Q: What surface of the target does this binder cover?

A: A largely hydrophobic one, formed by helices from both ends of the chain and a neighbouring loop and strand. The target is an HK97 gp10 family phage protein from Spirosoma, possibly just one domain of it.

Q: Here is the target: MTAALDQLDRLYALPVESIATVAVERHEDEITEFNREQLDKGLDSDGRSLGSYASRKYKGRLRPVDLLDTGAFRGSFNVDAQTGGFVVDATDSKTQKLTAKYGKAILGVSDENKPAIGEWIKDELISEIEQEL

And the starting design, an 84-residue minibinder: NDDFDDDDDENKKKPGRFYFRYVRLFSKKIEDLYKKVKKAKSLKDLIKLIKKLLKKEKKSKPTFVRARYFAILKVLLNNLIEEQ

How much is measured?

A: Nothing: no binder here has been made or tested, and all structures and binding effects are predictions. Each mutant is built on the current lead and compared with it, beginning with the starting design.

Q: Binder F20 lies against target A20, V24, G84, G85, F86 and I121. In binder helix 4, R68 touches target I126, and E83 hydrogen-bonds to the backbone of target M1, T2 and A3. Is predicted binding worse or better with F20L, R68K and E83D?

A: Far worse. L20 keeps a backbone hydrogen bond to target G84, but otherwise only its contact with I121. D83 loses the bond to target A3, while K68 gains a salt bridge to target E130. Leucine probably underfills the ring's site, though the edits aren't separated.

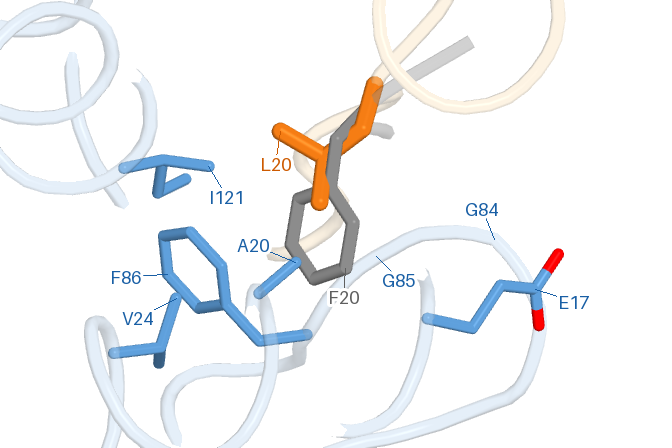
F20L beside target A20, V24, F86 and I121, with the old side chain gray, the new one orange and target residues blue. Dashes in these pictures mark polar contacts in a single prediction; the discussion ignores those that don't recur across predictions.

Q: L80, in binder helix 4, rests on target A4. Is L80K likely to strengthen binding?

A: No, it probably weakens it. K80 still meets A4 and also reaches target M1, but a charged side chain presumably suits these nonpolar neighbours less well.

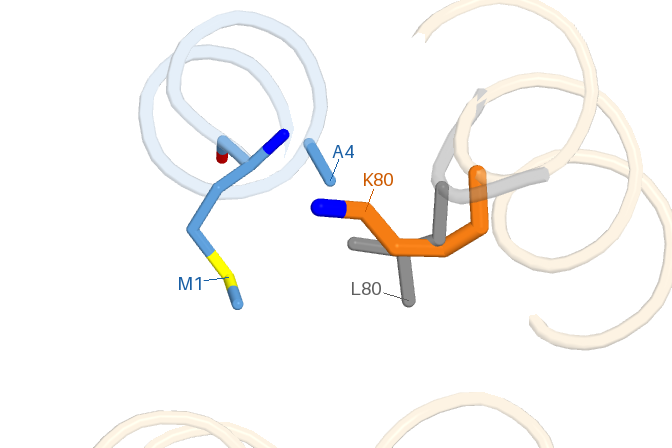
L80K with target M1 and A4.

Q: Binder loop residue Y19 only grazes target G84 and G85. Could you tell me whether Y19N improves affinity?

A: No, predicted affinity is about steady. N19 grazes the same glycines, so the ring seems to contribute little in this arrangement.

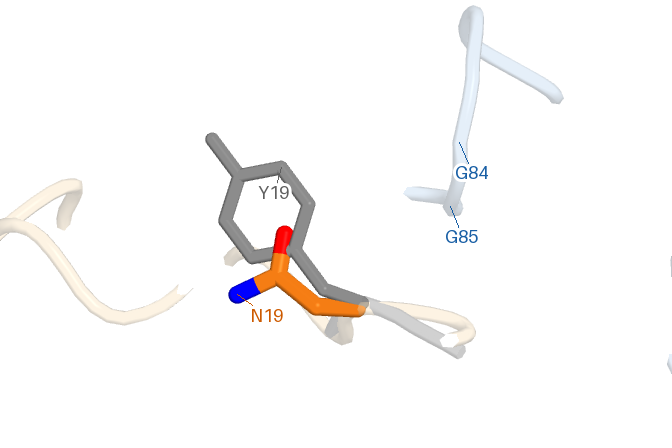
Y19N with target G84 and G85.

Q: L43, in binder helix 3, touches target M1. Is binding worse or better with L43F?

A: Neither; the prediction is essentially unchanged. F43 also touches M1, and this flexible chain end probably accommodates either hydrophobic side chain. The starting design remains the current lead.

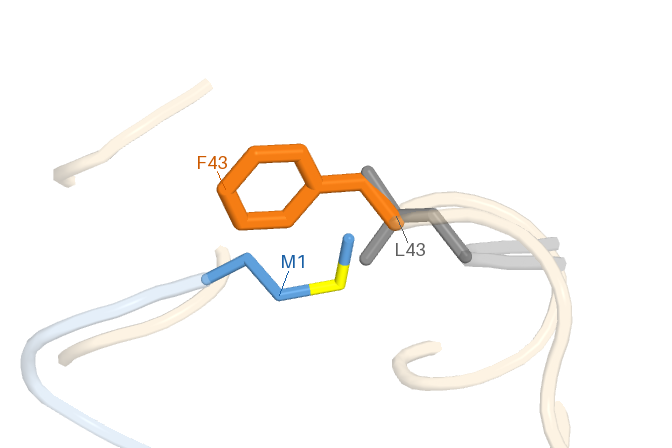
L43F with target M1.

Q: Binder V37 touches target L8, binder F64 spans target K122, L125 and I126, and binder E83 holds the target's N-terminal backbone. Are V37I, F64L and E83N likely to strengthen binding?

A: No, they probably weaken it. I37 keeps L8, but L64 reaches only K122, and N83 loses the hydrogen bonds. Either loss could be responsible.

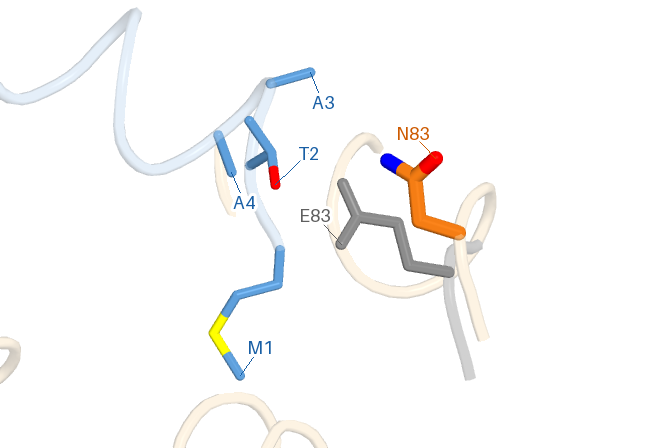
E83N with target M1, T2, A3 and A4.

Q: Along binder helix 2, Y22 contacts target I121, K122 and L125, F26 contacts target V16 and I129, and I30 contacts target L11 and Y12. Do Y22H, F26I and I30P improve affinity?

A: No, predicted affinity drops sharply, and the binder can't be placed reliably. Proline lacks the backbone NH a helix needs, making I30P a natural suspect, but the other edits may contribute.

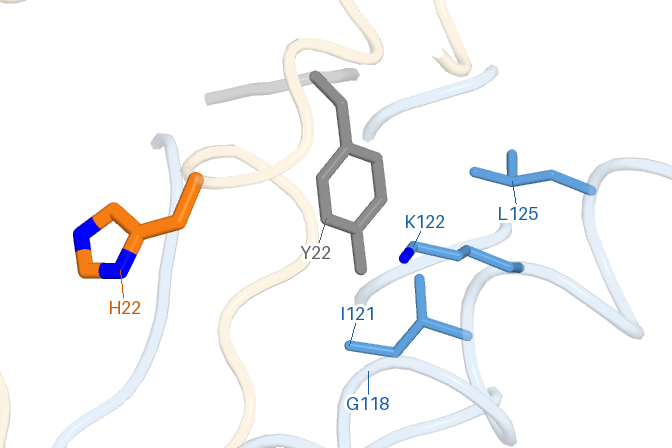
Y22H, laid onto the earlier design's pose, with target I121, K122 and L125.

Q: L76, in binder helix 4, touches target A4. Is binding worse or better with L76Y?

A: Worse, in the prediction. Y76 hydrogen-bonds to the backbone of A4 and adds contact with target L8, so the contacts don't explain the decline. The ring may be awkwardly bulky here.

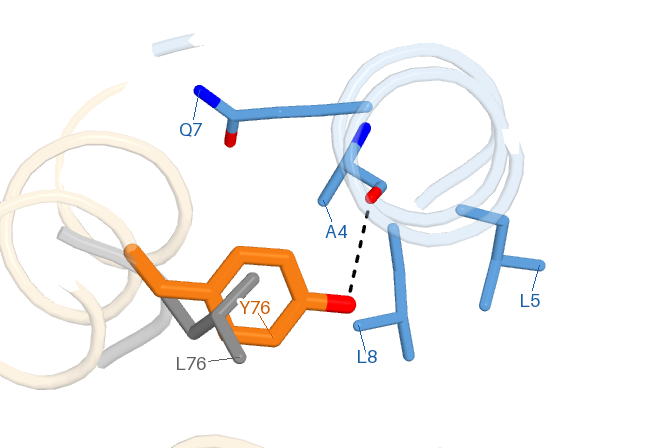
L76Y with target A4, L5, Q7 and L8.

Q: Binder F20 occupies its site beside target F86, binder R24 brushes target E17, and binder R68 touches target I126. Are F20L, R24E and R68E likely to strengthen binding?

A: No, they probably weaken it greatly. L20 again loses most of the ring's contacts, E24 has no lasting partner, and E68 keeps I126. The repeat casts suspicion on F20L, though placing negative charges near target E17 and E130 could also hurt.

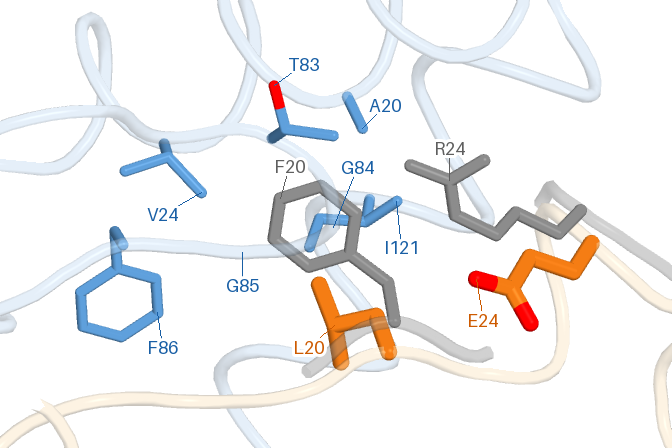
F20L and R24E with target A20, V24, F86 and I121.

Q: Binder Y22 lies against target I121, K122 and L125. Does Y22G improve affinity?

A: Yes, predicted affinity improves, and Y22G is carried forward in the current lead. G22 makes no lasting contact, but F4, in binder helix 1, now meets target I121 and K122. Removing the tyrosine may make room for that ring, outweighing glycine's usual cost in a helix.

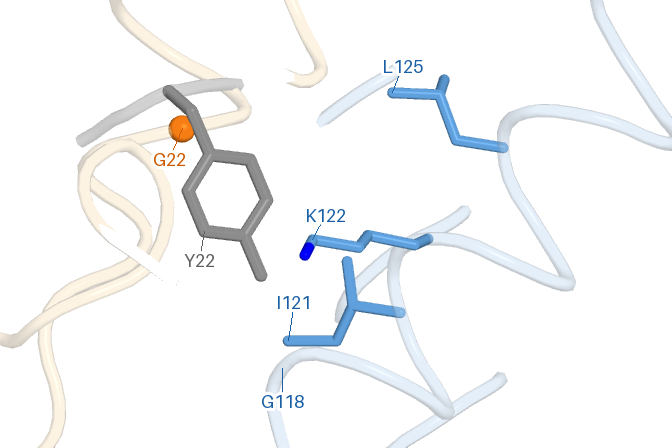
Y22G with target G118, I121, K122 and L125.

Q: In this lead, binder D6 forms a salt bridge with target K114, binder E31 touches target Y12, and binder L76 touches target A4. Is binding worse or better with D6W, E31D and L76M?

A: Worse, as modelled, and the binder shifts position. W6 trades the salt bridge for contacts with target F86, K114 and I117, D31 loses Y12, and M76 moves to target Q7 and L8. With so much rearranged, no single edit can be blamed.

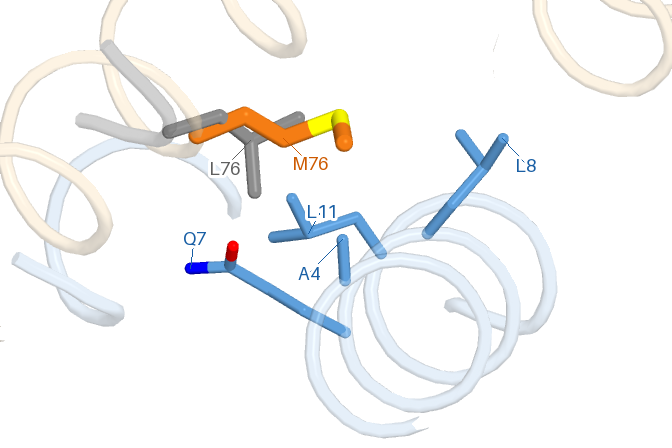
L76M with target A4, Q7, L8 and L11, the old binder laid onto the new pose.

Q: Binder F64 now contacts target K122 and I126, binder R68 skims target I126 and E130, and binder E83 hydrogen-bonds to the backbone of target A3. Are F64H, R68A and E83K likely to strengthen binding?

A: No, they probably weaken it. H64 keeps only K122, A68 hardly reaches I126, and K83 loses the hydrogen bond. Helix 4 seems to loosen at both ends, as lysine cannot replace glutamate as a hydrogen-bond acceptor and histidine is more polar than phenylalanine.

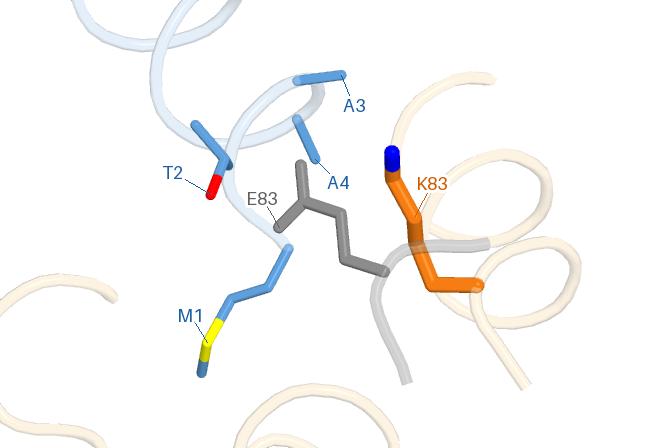
E83K with target M1, T2, A3 and A4.

Q: Binder D6 pairs with target K114, binder F20 nestles among target A20, V24, F86 and I121, and binder V75 touches target L133. Do D6E, F20K and V75H improve affinity?

A: No, predicted affinity falls steeply, with no dependable binding arrangement. Burying lysine's charge in the hydrophobic F20 site is a plausible cause, though V75H also puts a polar group against a leucine.

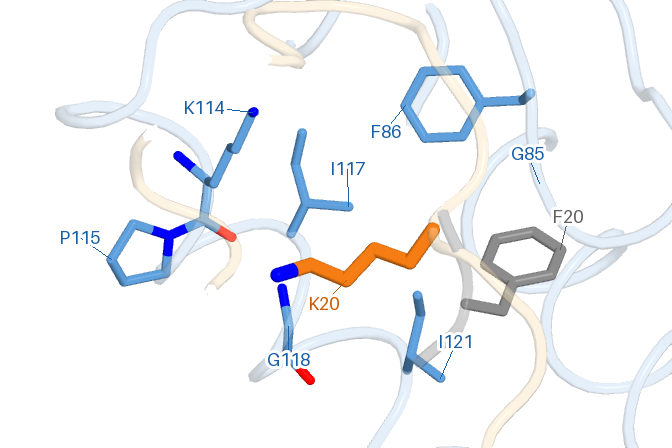
F20K, laid onto the earlier design's pose, with target F86, K114, I117 and I121.

Q: E31, in binder helix 2, rests against target Y12. Is binding worse or better with E31D alone?

A: Far worse, by prediction. D31 keeps that contact and even hydrogen-bonds to Y12, so the contacts offer no explanation. Aspartate is less favourable in helices, which may matter, yet the earlier mutant containing E31D fell less far.

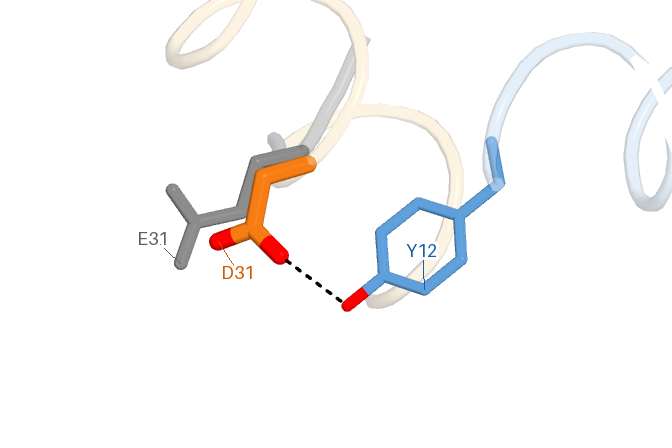
E31D with target Y12.

Q: Binder F64 covers target K122 and I126. Is F64N likely to strengthen binding?

A: No, it probably weakens it severely, and no trustworthy complex emerges. Small, polar asparagine presumably cannot cover isoleucine and the hydrocarbon stem of lysine. That fits the mutants with leucine or histidine here, which both lost I126.

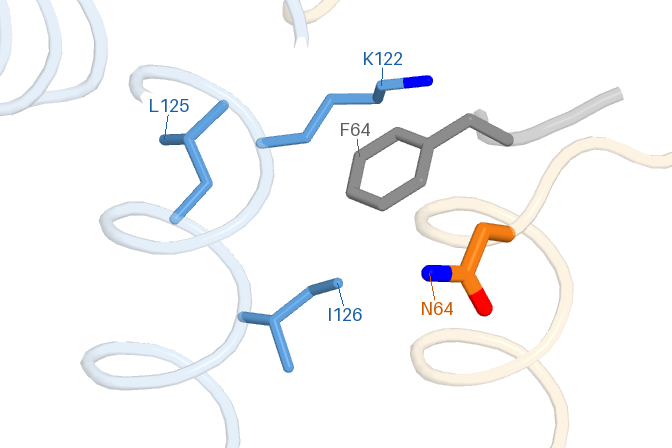
F64N with target K122, L125 and I126.

Q: Binder N1 brushes target P115, binder L33 contacts target L8, and binder E83 bonds to the backbone of target A3. Do N1A, L33H and E83D improve affinity?

A: No, predicted affinity drops heavily, and the binder's placement is uncertain. Histidine may disrupt the hydrophobic contact with L8, and aspartate shortens the reach to A3, but neither effect is isolated.

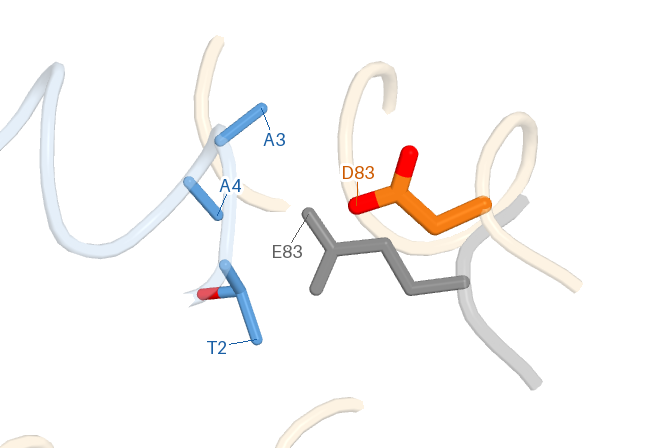
E83D, laid onto the earlier design's pose, with target T2, A3 and A4.

Q: Binder loop residue F18 pairs its backbone with target F86 and contacts target F86, K114, I117 and I121. Binder L53 and F70, in helices 3 and 4, have no steady target partners. Is binding worse or better with F18D, L53A and F70Y?

A: Better, in the prediction, so all three join the current lead. D18 only skims target G84, while A53 and Y70 stay out of the interface. Binder Y19 now lies against target F86 and I117, apparently taking over part of F18's role. The gain can't be assigned to one edit.

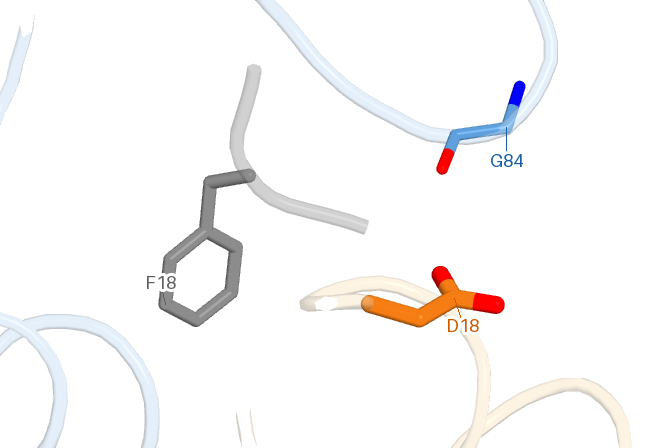
F18D with target G84, the old binder laid onto the new pose.

Q: Which design is best overall?

A: That one, carrying F18D, Y22G, L53A and F70Y. It is predicted to bind better than the starting design, with a confidently modelled interface.

Its sequence is: NDDFDDDDDENKKKPGRDYFRGVRLFSKKIEDLYKKVKKAKSLKDLIKLIKKALKKEKKSKPTFVRARYYAILKVLLNNLIEEQ

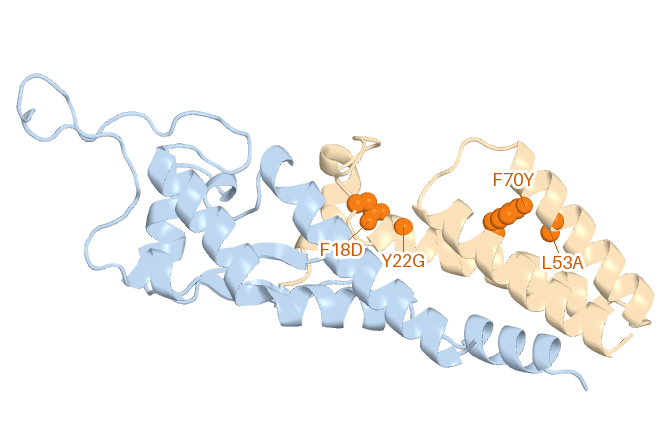
The final complex, with the target pale blue, the binder pale orange and side chains that differ from the start as orange spheres.

Q: So what does this target want from a binder?

A: The predictions favor aromatic rings at binder position 20, against target A20 and I121, and at 64, against target K122 and I126. Another ring covers target F86 and I117, supplied first by binder F18 and finally by Y19. At binder position 22, glycine does better than tyrosine.

Along the target's helices, the best design keeps hydrophobic binder residues: F26, I30, L33, Y34, V37 and I72 cover target L8, L11, Y12, L125 and I129. Near target A4, leucine is favored at binder positions 76 and 80. Glutamate is favored over aspartate at 31, and every mutant replacing E83 fares worse, though always alongside other edits.

The predictions argue against smaller or polar residues at 20 and 64, tyrosine at 76, lysine at 80 and, more tentatively, proline within helix 2. An extra hydrogen bond alone is no assurance of better predicted binding.